# Mutating a minibinder against an ester cyclase

The target is an ester cyclase from unclassified Chloroflexota, or possibly one domain of it: MMPKTNPFKSSSSSETARANHKLWLEHALAENRRELERLVATLHDDCVYEVVPSGLVFTGKDEVRNFYRGLWEGIPDVKLDLLNRIDADDCIVEQSEVYGTMSGALFGFPPSGKPVRFKVVIFFPVRDGKFVGERVYFDAAEIARQVPGAAGQLRLAR

The starting binder has 65 residues: MLEEFIKEVWEEAKSEGIDDKEEVIDEFLVYLSEYVGDEMTPEQFKKAEEIAKKTLEELIKKAKQ

The site combines the target's N-terminal loop, including N6, P7, F8 and K9, a helical face running from R18 to R33, and strand residues K79 to D81. The binder's first helix meets the loop, its second lies along the helical face and reaches the strand, and its third contributes F45. All structures and binding outcomes here are computational predictions, and none comes from an assay. Mutations always refer to the binder.

## D26→L

In the second helix, D26 only grazes target L25. Replacing it with leucine is predicted to improve binding. L26 packs against target L25 and E26, probably adding nonpolar contact while removing a negative charge beside an acidic residue. Although binder E27 loses its polar links to target H21 and R85, the mutation is carried forward.

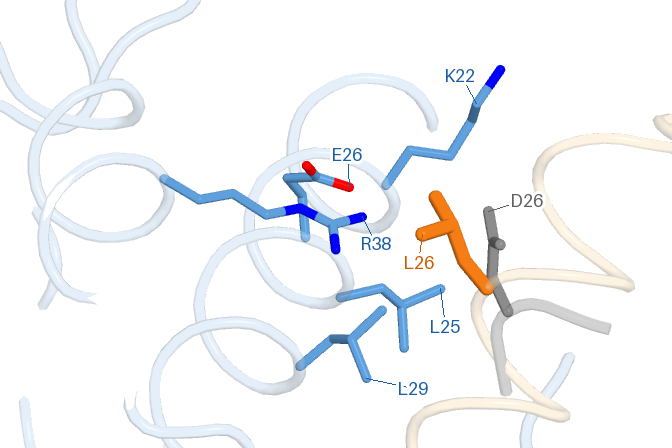
D26→L near target L25, E26 and L29, with the old side chain gray, the new one orange and target residues blue. Here and below, any dashes link polar atoms that lie close in one sampled model; the description keeps to bonds found in a majority of the models.

## E27→Q + E34→Q

In the same helix, E27 rests against target P7 and F8, while E34 brushes target N32, K79 and L80. This candidate is predicted to bind better, and both mutations are kept. Q27 preserves the loop contacts, and Q34 forms hydrogen bonds with target K79, D81 and the backbone of L80. A neutral amide may suit the neighborhood of target D81 better than an acid, but neither mutation is tested alone.

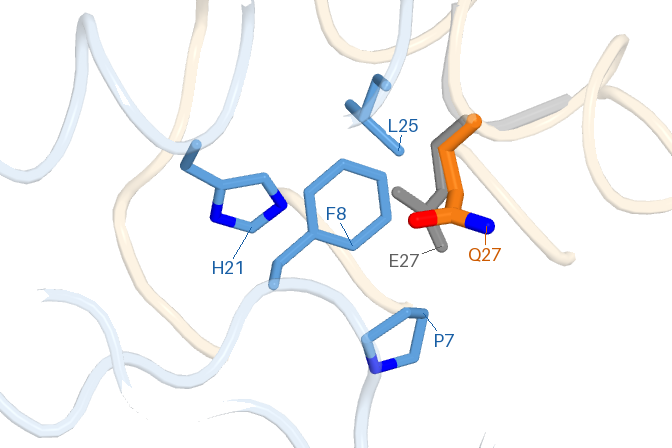
E27→Q with target P7, F8, H21 and L25.

## V9→L + L29→F

First-helix V9 touches target F8, and second-helix L29 touches the target's own L29. Predicted binding is sharply reduced relative to the best design so far. Both larger residues keep their partners, but contacts elsewhere with target N6, K22 and R33 are lost, suggesting that the added bulk disturbs the fit.

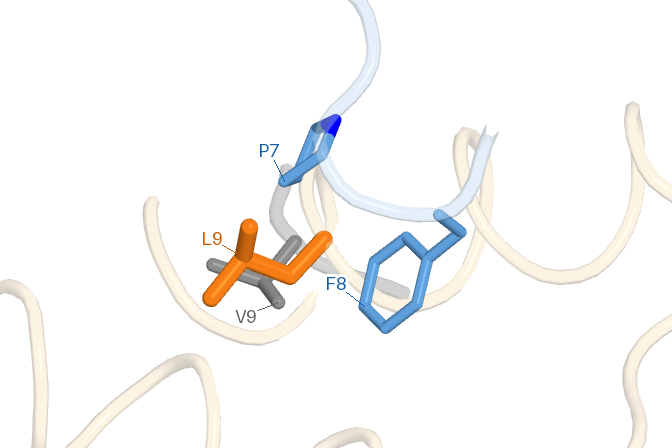
V9→L beside target P7 and F8.

## L29→F

Here the leucine facing target L29 changes alone. This candidate is also predicted to bind much worse. F29 still meets target L29, but binder F45 no longer does. The new ring may crowd out its neighbor, and it could account for the preceding loss without any contribution from V9→L.

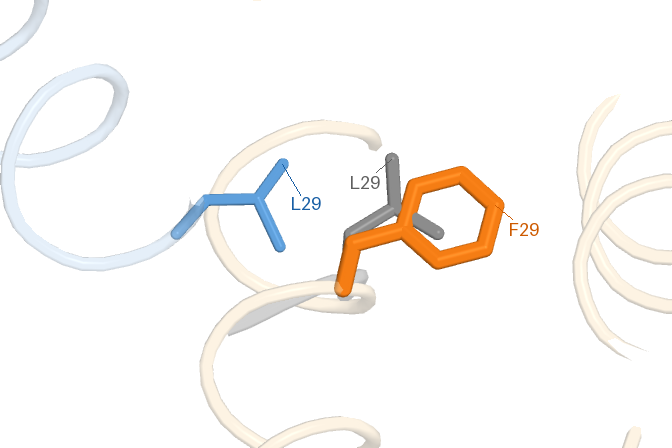
Binder L29→F opposite target L29.

## E16→K

E16, at the end of the first helix, lies against target N6, F8 and K9. Reversing its charge is predicted to impair binding. K16 retains only target K9, and binder V9 and E12 lose target F8. Repulsion between the two lysines may unsettle the loop.

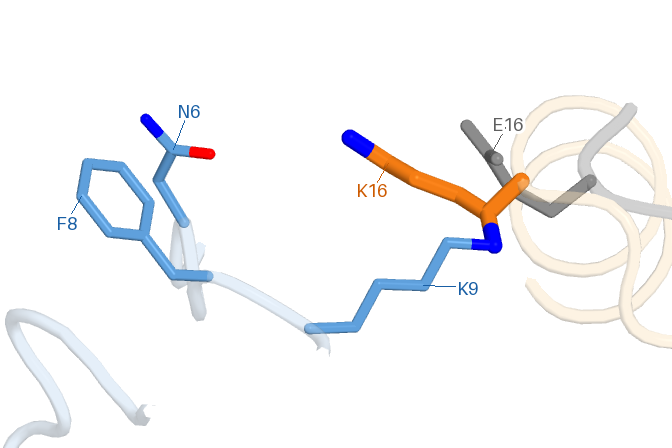
E16→K with target N6, F8 and K9.

## Q34→K

Q34 makes hydrogen bonds with target K79, L80 and D81. With lysine here, predicted binding is essentially unchanged, so glutamine stays. K34 keeps both backbone-mediated bonds and forms a salt bridge with target D81, which apparently offers no advantage over the neutral hydrogen bond.

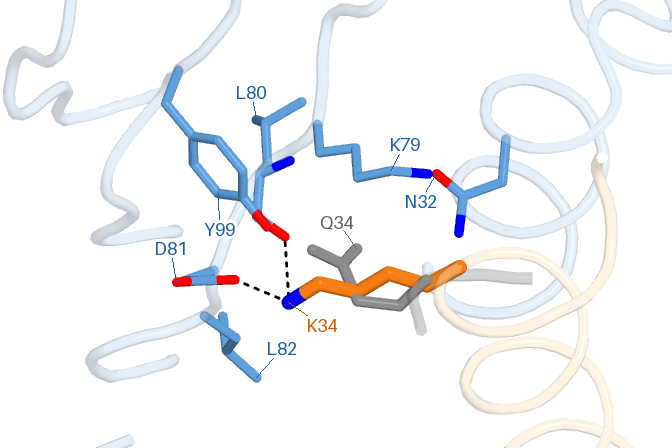
Q34→K near target K79, L80 and D81.

## I18→F + L29→W + Q34→Y

I18, in the binder's first loop, touches target F8; L29 meets target L29; and Q34 bonds to the target strand. The combination is computed to be strongly unfavorable. No reliable binding arrangement emerges, so contacts cannot explain the loss, although excess bulk at position 29 is a plausible contributor.

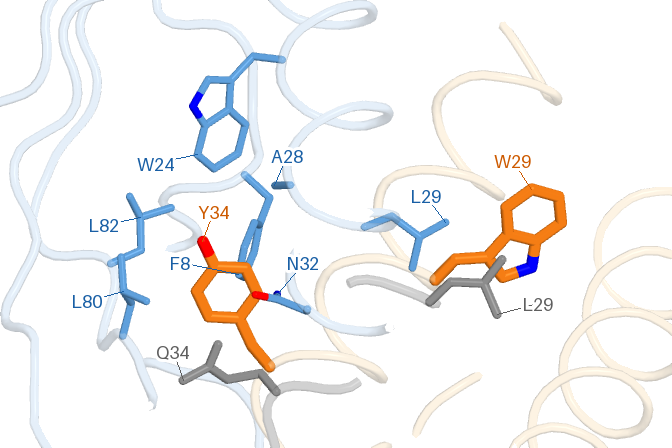
Q34→Y and L29→W with target W24, L29, N32 and L80.

## A13→V + E16→Q + I18→Q

First-helix A13 joins E16 and I18 around target F8. Mutating all three is predicted to impair binding. The new residues lie toward target R18 instead, with Q16 hydrogen-bonding to it, and binder V9 and E12 lose target F8. The new contacts seem a poor exchange for enclosing the aromatic ring.

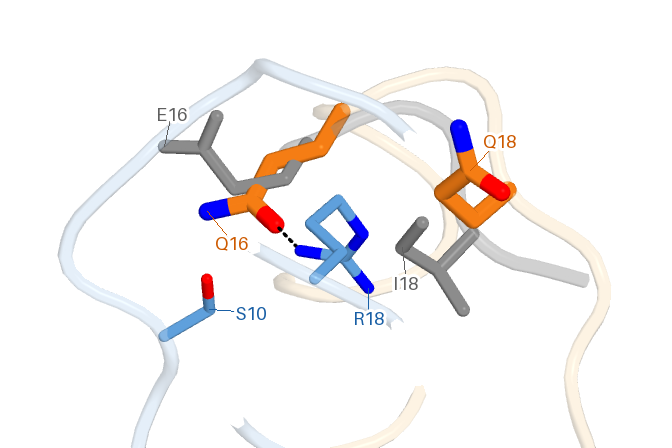
E16→Q and I18→Q near target S10 and R18, with the old binder superimposed on the new pose.

## A13→G + Q27→E + V30→L

A13 touches target F8, Q27 touches target P7 and F8, and second-helix V30 sits against target L25 and L29. Predicted binding is reduced. G13 scarcely reaches target F8, E27 adds target L25, and L30 trades that residue for target W24 and A28. Glycine may cost both packing and helix stability, though its effect is not isolated.

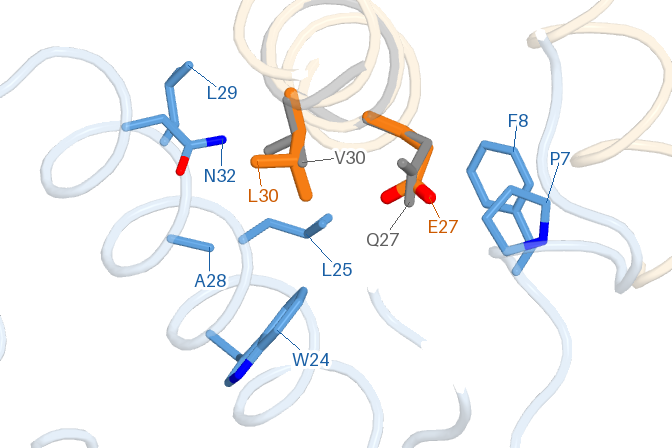
V30→L and Q27→E with target F8, W24, L25, A28 and L29.

## Y31→W + S33→D

On the second helix, Y31 contacts target P7, while S33 lies against target N32 and R33 and hydrogen-bonds to the former. The candidate is predicted to bind worse. W31 adds target M2 and P3, and D33 forms a salt bridge with target R33. These gains may be outweighed by losing the bond to target N32 and binder Q34's bonds to target K79 and L80.

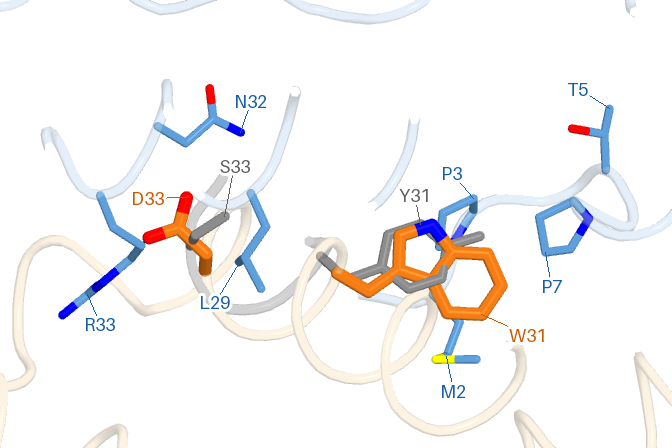
S33→D and Y31→W with target M2, P3, P7, N32 and R33.

## E23→S + M40→H

Second-helix E23 touches target F8 and K22, whereas loop residue M40 only skims target R33. The pair is predicted to impair binding severely. H40 remains marginal, S23 makes little contact, and binder V9 and E12 lose target F8. Serine may be too short to support the target loop, but the two effects cannot be separated.

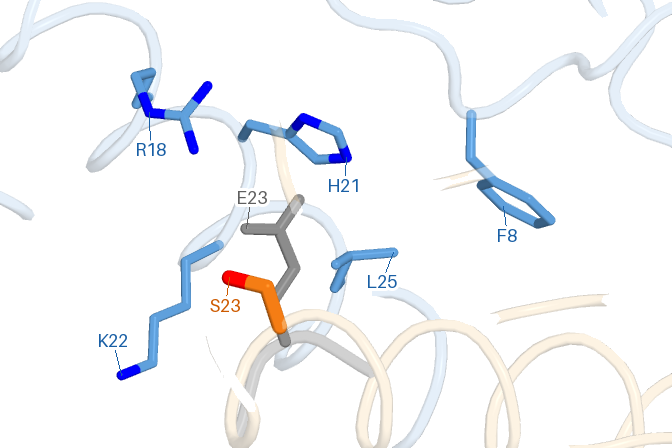
E23→S near target F8, K22 and L25.

## Q34→L + F45→P

Q34 bonds to the target strand, and F45 covers target L29 and R33. Predicted binding is greatly reduced. The binder shifts, bringing L34 against target F8 and leaving P45 with only a glancing contact to target R33. Leucine has no side-chain hydrogen bonds to offer and proline can distort a helix, so either may contribute.

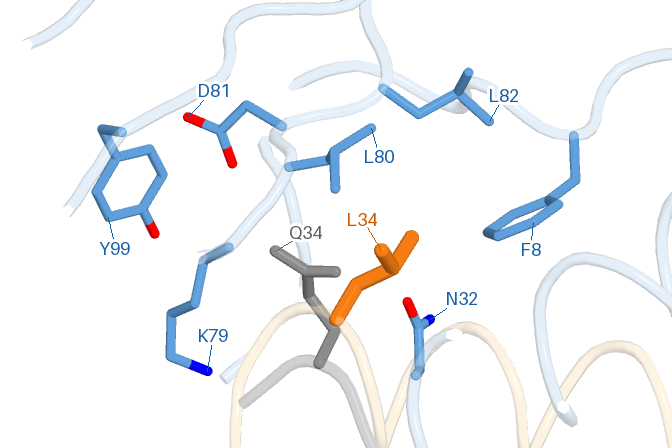
Q34→L with target F8, K79, L80 and D81.

## F45→E

This candidate replaces only the ring that covers target L29 and R33. The mutation is computed to be unfavorable. E45 forms a salt bridge with target R33 but gives up target L29, suggesting that nonpolar coverage matters more here than charge pairing.

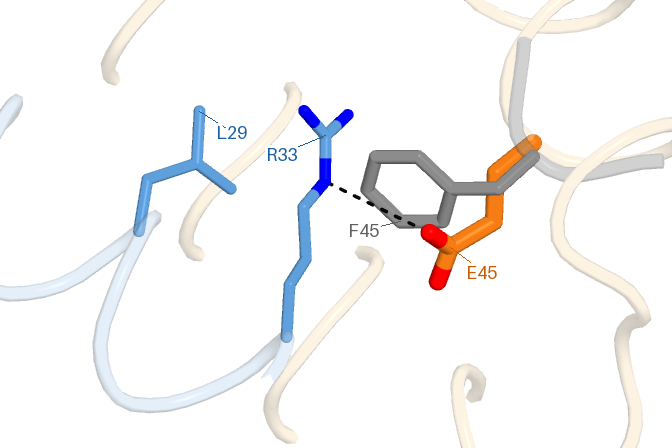
F45→E beside target L29 and R33.

## E16→Q

The glutamate against target N6, F8 and K9 becomes its neutral counterpart. Predicted binding is about the same, and E16 is retained. Q16 keeps all three contacts. Taken with the lysine result, this suggests that shape matters here and that a negative charge is dispensable.

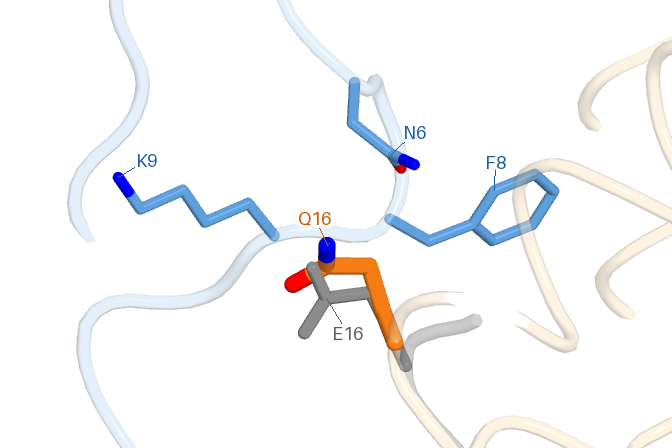
E16→Q with target N6, F8 and K9.

## E16→M + E22→I

E16 contacts the target loop, and E22, early in the second helix, forms a salt bridge with target K22. The candidate is predicted to bind far worse. Its placement is too uncertain to assign contacts, though isoleucine necessarily forfeits the salt bridge.

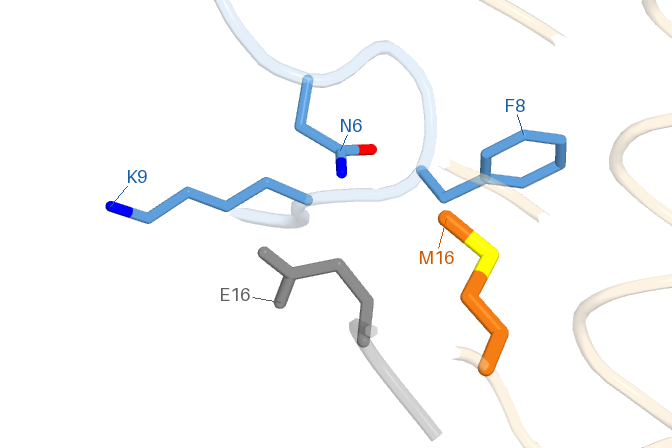
E16→M near target N6, F8 and K9, with the variant superimposed on the earlier design's pose.

## E16→D + S33→Y

E16 lies against target N6, F8 and K9, and S33 hydrogen-bonds to target N32. Together the mutations are computed to be highly unfavorable. D16 has only a salt bridge to target K9, Y33 hydrogen-bonds to target R33 instead, and binder V9 and E12 lose target F8. The shorter acid, the larger ring or both may loosen the hold on the loop.

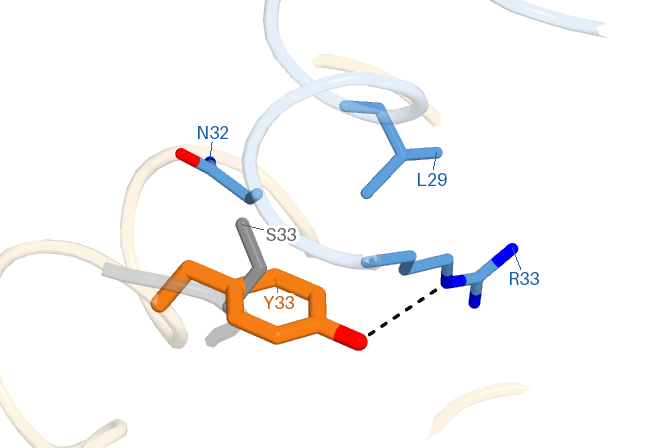
S33→Y beside target L29, N32 and R33.

## E16→L + I18→M + L29→F

E16 and I18 flank target F8, while L29 faces target L29. Predicted binding is greatly reduced, and the complex cannot be modelled with confidence. Because L29→F is unfavorable alone, this result says little about the other two mutations.

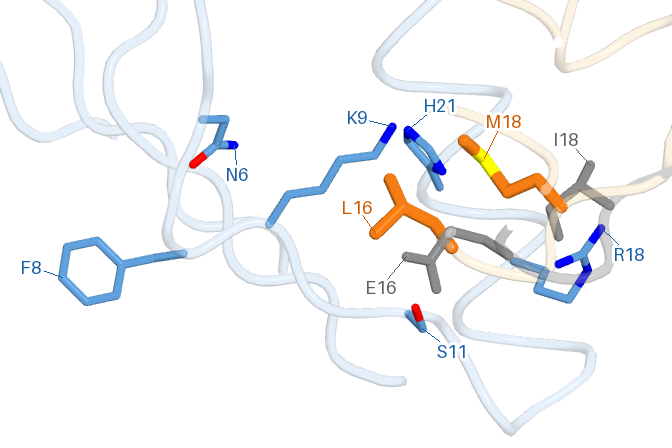
E16→L and I18→M with target N6, F8, K9 and R18.

## E12→L + S15→E + Y31→M

First-helix E12 touches target P7 and F8 and has a backbone hydrogen bond with target N6. Nearby S15 also bonds to target N6, and Y31 touches target P7. Predicted binding is improved, and all three mutations are carried forward. Both bonds persist, L12 adds packing against target M2 and N6, and M31 settles against target M2 and P3. A broader nonpolar patch at the target's N-terminus is a likely reason, although the credit belongs to the set.

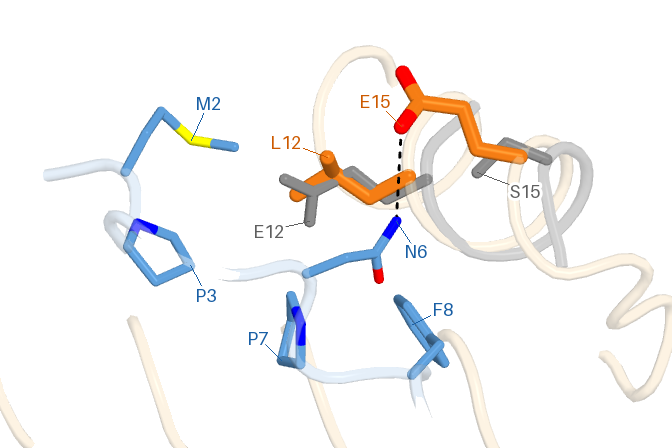
E12→L and S15→E with target M2, N6, P7 and F8.

## V9→W + A13→W + Y35→E

V9 and A13 both touch target F8, while second-helix Y35 grazes target M1 and K79. This candidate is predicted to bind worse than the best design so far. Neither tryptophan keeps target F8: W9 meets target M2, and W13 meets target K4, T5 and N6. E35 stays peripheral, and binder L12 loses its bond to target N6. The large rings probably leave too little room for the loop's earlier fit.

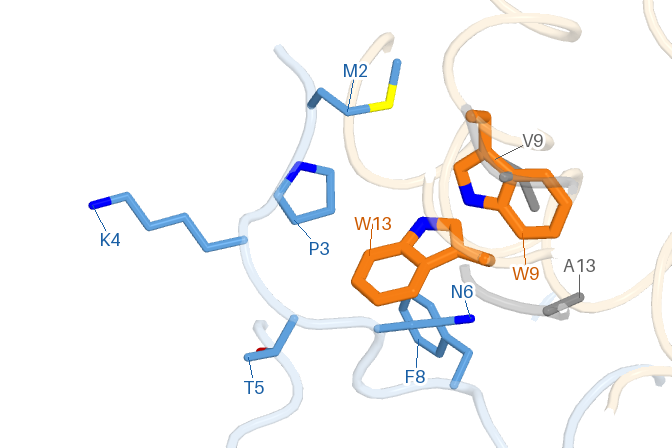
A13→W and V9→W with target M2, K4, T5, N6 and F8.

## E12→L + S15→E + D26→L + E27→Q + Y31→M + E34→Q

The best design overall carries these six mutations: MLEEFIKEVWELAKEEGIDDKEEVILQFLVMLSQYVGDEMTPEQFKKAEEIAKKTLEELIKKAKQ

It is predicted to bind far better than the starting design, and its interface is modelled with confidence.

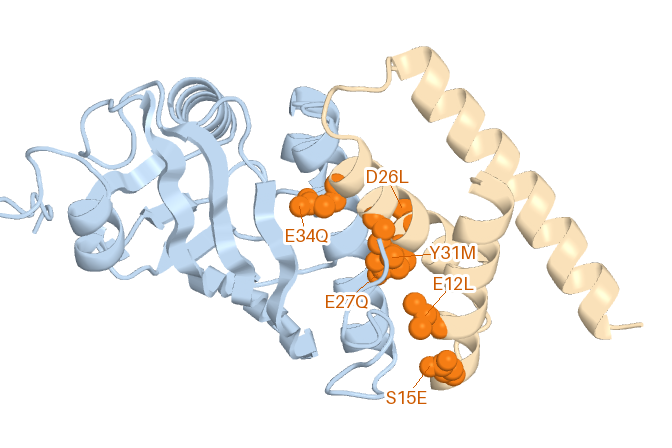
The final complex, with the target pale blue, the binder pale orange and side chains that differ from the start shown as orange spheres.

## What this target wants from a binder

The predictions favor enclosing target F8 with binder V9, L12, A13, E16, I18, E23, V24 and Q27. Compact nonpolar residues appear to suit positions 9 and 13, and either glutamate or glutamine serves at 16. Nonpolar L12 and M31 extend the interface to target M2 and are favored in combination with E15.

Along the target helix, they favor leucines at binder positions 26 and 29, valine at 30 and phenylalanine at 45. Polar residues border this patch: acids at 20, 22 and 23 pair with target K22 and R18, S33 bonds to target N32, and glutamine or lysine at 34 bonds to the target strand.

The predictions argue against an aromatic residue at binder position 29, lysine at 16, and combinations that loosen the contacts around target F8 or along the strand. They also disfavor giving up established packing to gain a salt bridge.